The target is a putative metal-dependent hydrolase from a Bacteroidota bacterium: MENIDLLKYPQGRFEYSKTYSSADTRQHIAVITEFPKKLSALAVSLTPEQLEKSYRPGGWNAKQIINHLADSHMNALIRLKLTLTENKPTIKPYDQDGWANLEDGKNTPVAVSLSLIDGIHQKLSLILNTLSETDFQKVYIHPEYNKEFKLEEMIALYAWHGRQHYEHLKIIKNL

The starting binder is a nanobody of 113 residues: QVQLQESGGGLVQAGGSLRLSCAASGNTYSINVMGWYRQAPGKEREFVAAIFRSGETNYADSVKGRFTISRDNAKNTVYLQMNSLKPEDTAVYYCASNYNAYWGQGTQVTVSS

Backbone model:
Amino acid sequence: MENIDLLKYPQGRFEYSKTYSSADTRQHIAVITEFPKKLSALAVSLTPEQLEKSYRPGGWNAKQIINHLADSHMNALIRLKLTLTENKPTIKPYDQDGWANLEDGKNTPVAVSLSLIDGIHQKLSLILNTLSETDFQKVYIHPEYNKEFKLEEMIALYAWHGRQHYEHLKIIKNL
Amino acid sequence: QVQLQESGGGLVQAGGSLRLSCAASGNTYSINVMGWYRQAPGKEREFVAAIFRSGETNYADSVKGRFTISRDNAKNTVYLQMNSLKPEDTAVYYCASNYNAYWGQGTQVTVSS
């Protein structure tokens, strides 16, 4: 029996509906700030052959993972800004498999998406480093979950999300 | 377009040293990272070392402490200083830029026992 769940979630699933101390949240912000540098160091070590490999049967290849990180974290920046400028905004979910299988999801050169990720994370860091404890309690509504998501949870989620896909790339590196 | 040209390969005794060079030409302002990869006979290509525009470097574990990557921005050239060479370092060494977007033709390094 193939243990697809361990390949899909190498550090386990994200635990929703947790609360975080201010210190935890600031640690997650530091993870987000450092992510592009760590990602670029790993990505440069992938050969052309490895870029075309998937981390599991039916999973995305390394190019799609890197392109998805740009798409996903662009949505994170948008959701952050909506939450800071509106009262309990409803965000728009997106079809991540659909996006990953569009032409740009499959075929964007990784240098392009790595540059996007770097720019997105610089903007995220500028905003996130200004946030108060009150700001961490601001919420957005995800229409598919019937719950409010606090910014402290969103910050934790995207720190986890970057790490999760980093681990997928490490799996590919070791194949 | 970017063109990459390697040089400096050859035959060397185990324990010896070689210095590889990779000269870049064309649209060199677009280069964010340059690196070295190698392929031994019958094996898959593997990462060796890279240097970013920032000056930061990254090395494969198998070469750490023996190989040093450096850059001469005035010449648009990246160097790989290979010390304490071992027979297992025998390979064709390829220069590449921008996460494998551009590749050189390769240079042979042979380390005799």

The site is a mostly helical surface made of target residues from Lys37 to Lys53, with a neighbouring patch at Val110, Ala111 and Leu114. Side chains from all three of the nanobody's CDR loops and from its framework gather around target Val44, while target Lys37, Glu49 and Lys53 form salt bridges. Residues are numbered sequentially along each chain, not by an antibody scheme. Every structure and binding outcome described here is computed rather than measured.

Binder Val33, in CDR1, rests against target Val44. What happens with V33W?

Prediction: The modelled interaction gets much weaker, and the starting design is kept. No reliable binding pose emerges, so the cause is uncertain, but the large indole may not fit beside Val44.

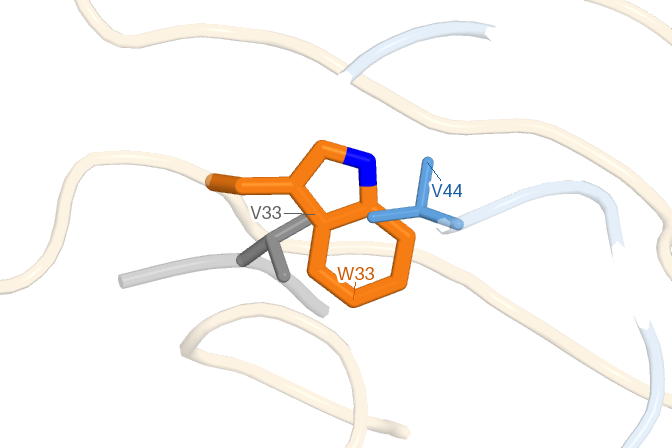
V33W beside target Val44, with the old side chain in gray, the new one in orange and the target in blue. These views use one predicted model apiece and draw its polar contacts as dashes; some don't hold up in repeat predictions, and the text doesn't count them.

What about V33I, which adds just one carbon to the same contact with target Val44?

Prediction: This substitution is also far inferior by the score, and Val33 stays. The nanobody again cannot be placed with confidence, which suggests little spare room here, even for a similar hydrophobic side chain.

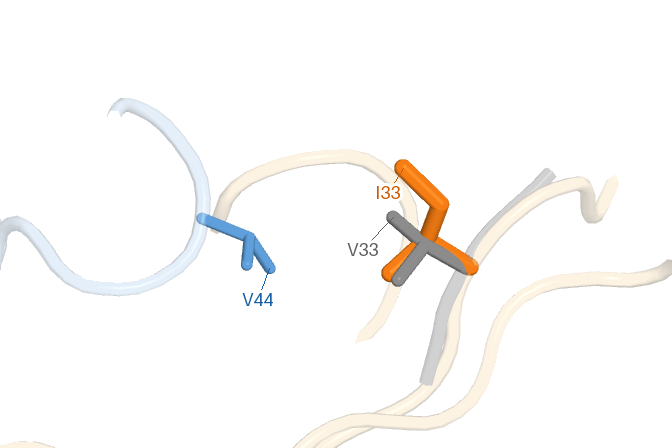
V33I shown with target Val44.

Binder Ala50, in CDR2, also touches target Val44. How does A50K fare?

Prediction: It is predicted to weaken binding greatly and is dropped. No dependable complex is obtained. A long, charged lysine probably suits neither the space nor the nonpolar surroundings of alanine's methyl group.

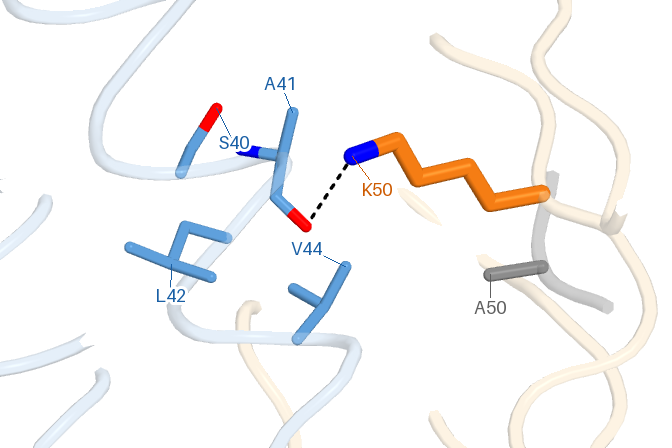
A50K among target Ser40, Ala41, Leu42 and Val44.

What if V33W and A50Y together make both of these contacts with target Val44 aromatic?

Prediction: Predicted affinity is far lower, and the start remains the best design so far. The binding pose is uncertain. Crowding is plausible, but V33W does this on its own, so the round says little about Tyr50.

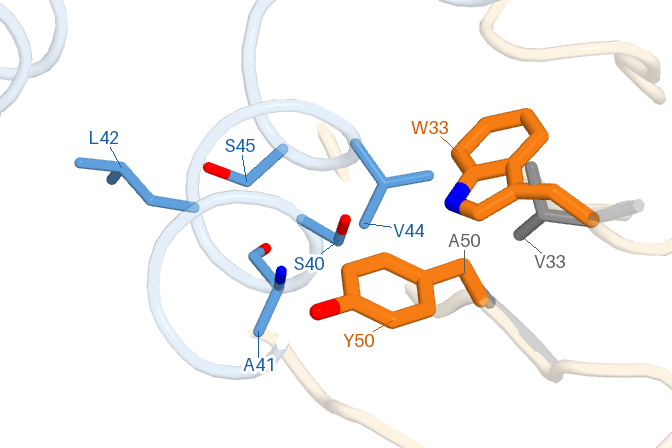
V33W and A50Y laid onto the earlier design's pose, near target Ser40, Ala41, Val44 and Ser45.

Binder Tyr99, in CDR3, hydrogen-bonds to target Ser40 and lies against Ser40, Ala43, Val44, Val110, Ala111 and Leu114. What does Y99L do?

Prediction: Predicted affinity is about the same, and Tyr99 is retained. Leu99 loses Ser40 but keeps the nonpolar partners, and its backbone hydrogen-bonds to those of target Val110 and Ala111. Binder Asn98 takes over from Asn100 in bonding to the backbone of target Leu46, while binder Asn100 and Glu56 stop packing against target Pro48 and Lys37, respectively. Gains and losses seem to cancel.

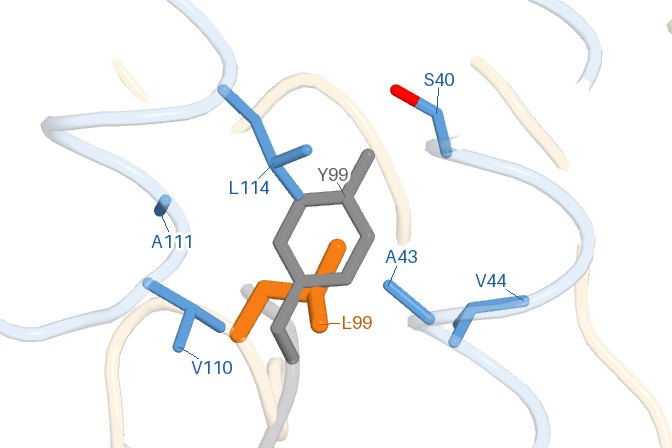
Y99L with target Ser40, Ala43, Val44, Val110, Ala111 and Leu114.

Binder Asn58, in CDR2, forms a hydrogen bond with the backbone of target Ala41. What follows from N58L?

Prediction: The modelled interaction gets stronger, and this becomes the best design so far. Leu58 gives up the hydrogen bond and sits against Ala41. Nonpolar contact with alanine is probably worth more here than a polar bond that must compete with water.

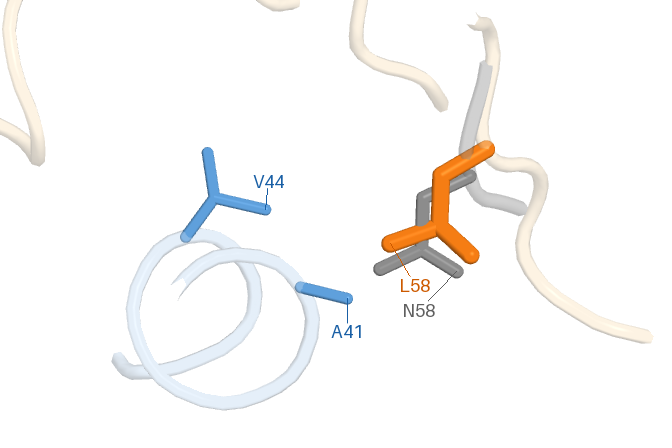
N58L beside target Ala41 and Val44.

Binder Asn100, in CDR3, hydrogen-bonds to the backbone of target Leu46 and touches Pro48. What is the effect of adding N100H?

Prediction: Predicted affinity is much higher, and His100 is carried forward with Leu58. Histidine keeps both interactions and also reaches target Thr47 and Leu51. Its compact ring appears to supply more packing surface while holding a polar nitrogen near the backbone.

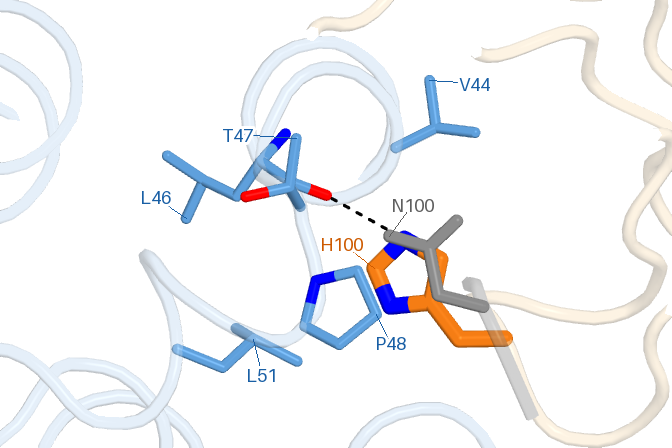
N100H with target Val44, Leu46, Thr47, Pro48 and Leu51.

Binder Leu58 now meets target Ala41, and binder His100 engages target Leu46, Thr47, Pro48 and Leu51. How do L58W and H100V perform together?

Prediction: The pair is far inferior by the score, and neither is kept. Trp58 touches target Lys37 as well as Ala41, whereas Val100 retains only Pro48. Losing histidine's hydrogen bond and reach is a plausible cost, but this round cannot separate the two substitutions.

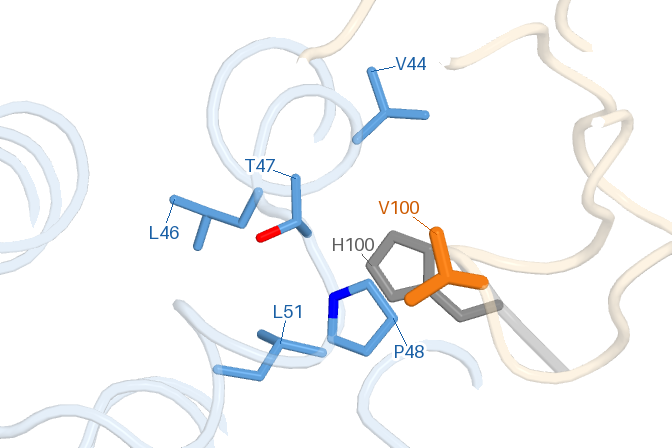
H100V with target Val44, Leu46, Thr47, Pro48 and Leu51.

Binder Glu56, in CDR2, makes a salt bridge with target Lys37. What does E56W bring?

Prediction: The substitution is predicted to weaken binding sharply, so Glu56 stays. Trp56 lies against target Lys37 and Ala41 but has no charge to offer the lysine. The added packing apparently cannot replace the ion pair.

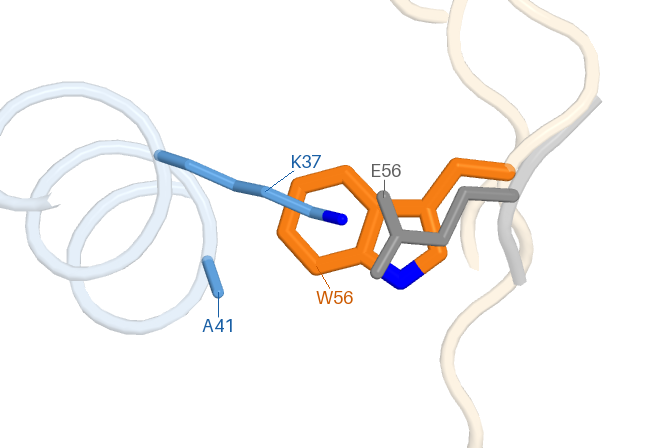
E56W near target Lys37 and Ala41.

The ring of binder Phe52, in CDR2, covers target Ser40 and Val44. What happens with F52A?

Prediction: Predicted affinity is much lower, and the substitution is set aside. Ala52 makes no consistent contact with the target, most likely because a methyl group cannot span the gap that the ring fills.

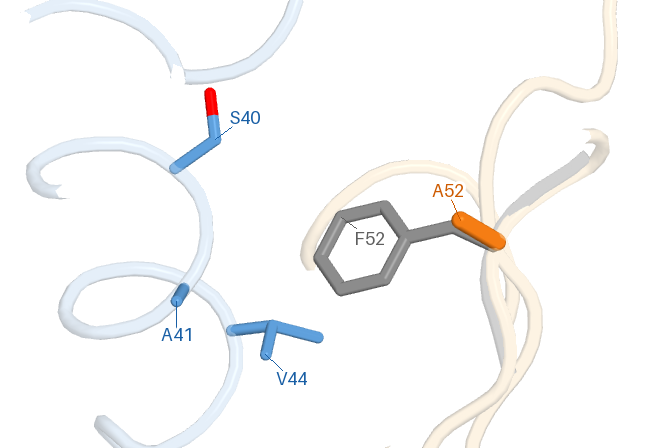
F52A facing target Ser40, Ala41 and Val44.

Binder His100 bonds to the backbone of target Leu46 and lies along Thr47, Pro48 and Leu51. How does a different ring, through H100Y, compare?

Prediction: The modelled interaction gets far weaker, and His100 remains. Tyr100 hydrogen-bonds to the backbones of target Ala43, Val44 and Leu46 and presses against Leu46, Thr47, Pro48 and Leu51. These contacts do not explain the result; a busier interface need not be a more favorable one.

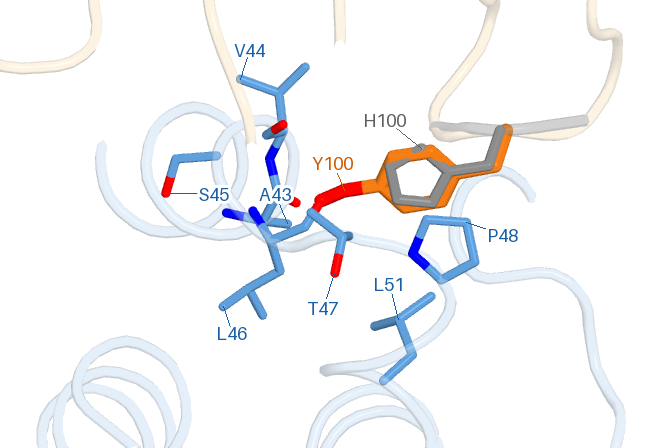
H100Y beside target Ala43 through Pro48, and Leu51.

Binder Glu56 pairs with target Lys37, and binder Leu58 touches target Ala41. What if E56D and L58V shorten both side chains?

Prediction: Together they are predicted to strengthen binding, and both enter the best design so far. Asp56 keeps the salt bridge, and Val58 contacts target Val44 as well as Ala41. Binder Phe52 gains target Ala41, while binder Tyr99 no longer packs against target Ser40. Shorter side chains may let CDR2 settle more snugly on the helix, though neither substitution can be credited alone.

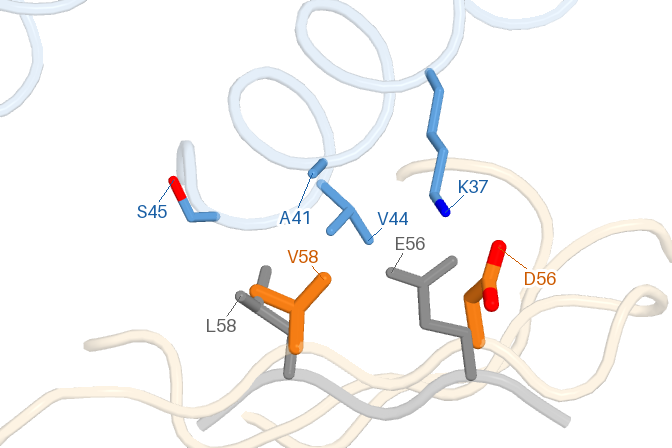
E56D and L58V with target Lys37, Ala41, Val44 and Ser45.

Binder Asn32, in CDR1, only grazes target Ser115. What comes of lengthening it with N32Q?

Prediction: The modelled interaction is essentially unchanged, so Asn32 is kept. Gln32 hydrogen-bonds to Ser115, and binder Val33, whose contact with target Val44 has faded by this stage, meets it again. The new bond may simply repay the cost of displacing water.

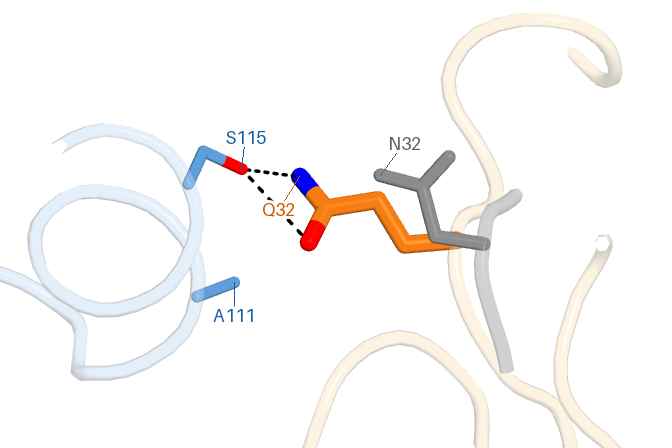
N32Q near target Ala111 and Ser115.

Binder Phe52 now spans target Ser40, Ala41 and Val44. How does F52T fare?

Prediction: By the score it is far inferior, and Phe52 stays. Like alanine, threonine keeps no lasting hold on the target, which supports the idea that this position needs the reach of a large nonpolar side chain.

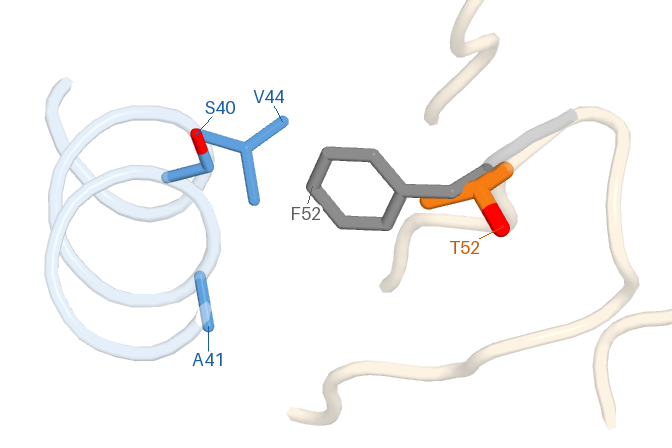
F52T facing target Ser40, Ala41 and Val44.

Binder Val33 only brushes target Val44, while binder Ala50 sits against it. What do V33F and A50R do in combination?

Prediction: Predicted affinity is far lower, and both are discarded. The complex has no trustworthy arrangement. Either substitution could be responsible, and the result fits the earlier signs that added bulk at these positions is poorly accommodated.

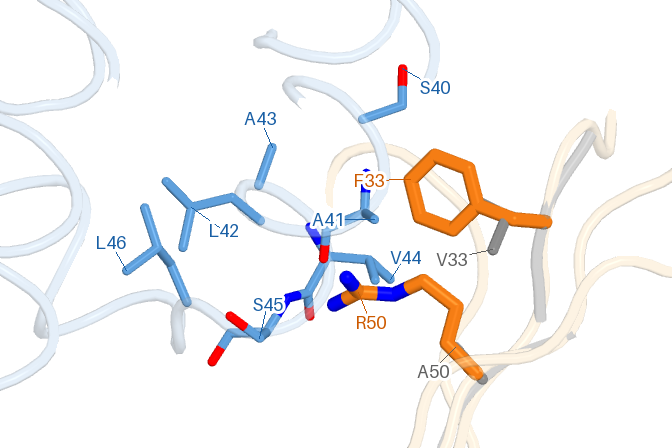
V33F and A50R laid onto the earlier design's pose, with target Ser40 through Leu46.

Binder Phe52 covers target Ser40, Ala41 and Val44, and binder Tyr99 covers target Ala43, Val44, Val110, Ala111 and Leu114. What is the result of F52H with Y99V?

Prediction: The pair is predicted to weaken binding greatly and is not adopted. The nanobody's placement is too uncertain to assign contacts. A more polar ring at 52 and a shorter side chain at 99 could each erode the hydrophobic contact, but their shares are unknown.

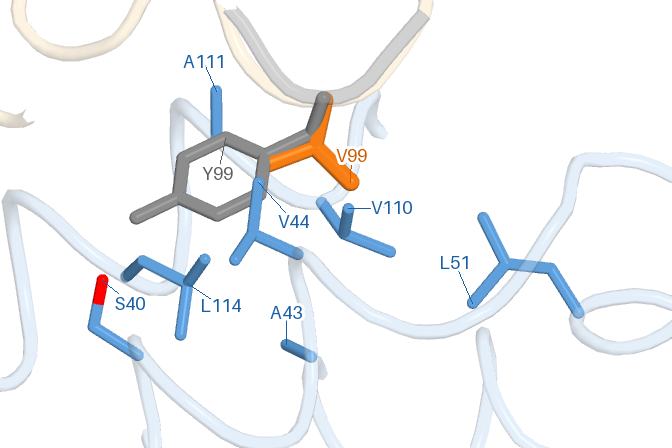
Y99V with target Ser40, Ala43, Val44, Leu51, Val110, Ala111 and Leu114.

What does H100R do in place of the binder histidine that bonds to target Leu46 and touches Thr47, Pro48 and Leu51?

Prediction: The modelled interaction gets much weaker, leaving His100 in place. Arg100 hydrogen-bonds to the backbones of target Val44 and Leu46 but packs only against Pro48. Binder Tyr99 regains its hydrogen bond to target Ser40, and binder Glu44 loses its salt bridge with target Lys53. The long, charged side chain may fit less closely and shift the surrounding interface.

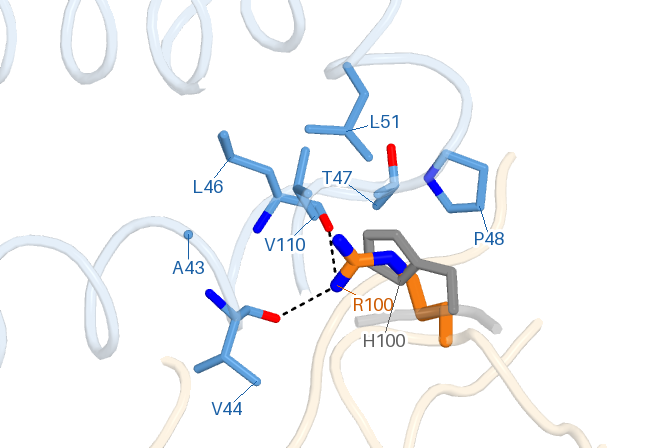
H100R with target Val44, Leu46, Thr47, Pro48 and Leu51.

And H100K, which puts a lysine where binder His100 meets target Leu46, Thr47, Pro48 and Leu51?

Prediction: Predicted affinity is much lower, and the best design so far is unchanged. No convincing pose is found. A flexible chain with a charged tip is presumably a poor substitute for histidine's compact ring against these largely nonpolar neighbours.

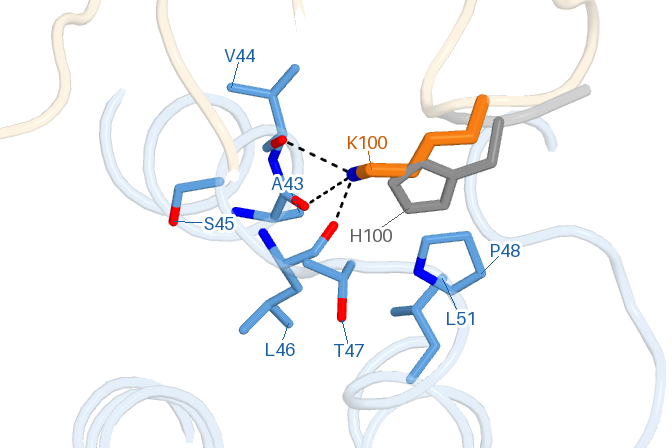
H100K beside target Ala43 through Pro48, and Leu51.

The best design overall carries E56D, N58V and N100H relative to the start, with far higher predicted affinity and a confidently modelled interface: QVQLQESGGGLVQAGGSLRLSCAASGNTYSINVMGWYRQAPGKEREFVAAIFRSGDTVYADSVKGRFTISRDNAKNTVYLQMNSLKPEDTAVYYCASNYHAYWGQGTQVTVSS

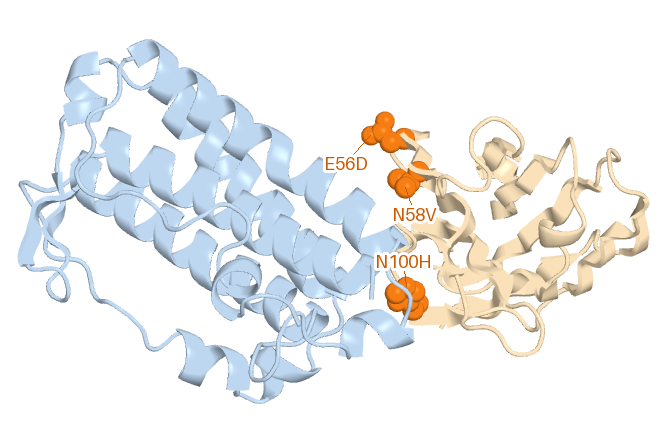
The whole final complex, with the target in pale blue, the binder in pale orange and the side chains that differ from the start as orange spheres.

What does this target want from a binder?

The predictions favor a close nonpolar fit around target Ala41 and Val44, supplied by a large hydrophobic ring at binder position 52, a small alanine at 50 and an aliphatic residue at 58. Beside these, they favor an acid at 56 to pair with target Lys37, with Asp56 and Val58 the best combination tried. In CDR3, position 99 covers the patch around target Val110 and Leu114, where tyrosine and leucine do about equally well. Position 100 is more selective: histidine, which joins a backbone hydrogen bond at target Leu46 to contact with Thr47, Pro48 and Leu51, is preferred over every alternative tried.

The binder's framework completes the modelled interface, although no round tests it. Tyr37 bonds to the backbone of target Val44, Phe47 covers target Val44 and Ser45, and Arg45 and Trp103 rest on target Pro48. Binder Glu44 and Arg45 pair with target Lys53 and Glu49, respectively.

The predictions argue against enlarging binder positions 33 or 50, shrinking 52, trading the charge at 56 for bulk, or putting tyrosine or a long basic residue at 100. They favor side chains whose size and chemistry match the surface, and extra hydrogen bonds alone are no sign of higher predicted affinity.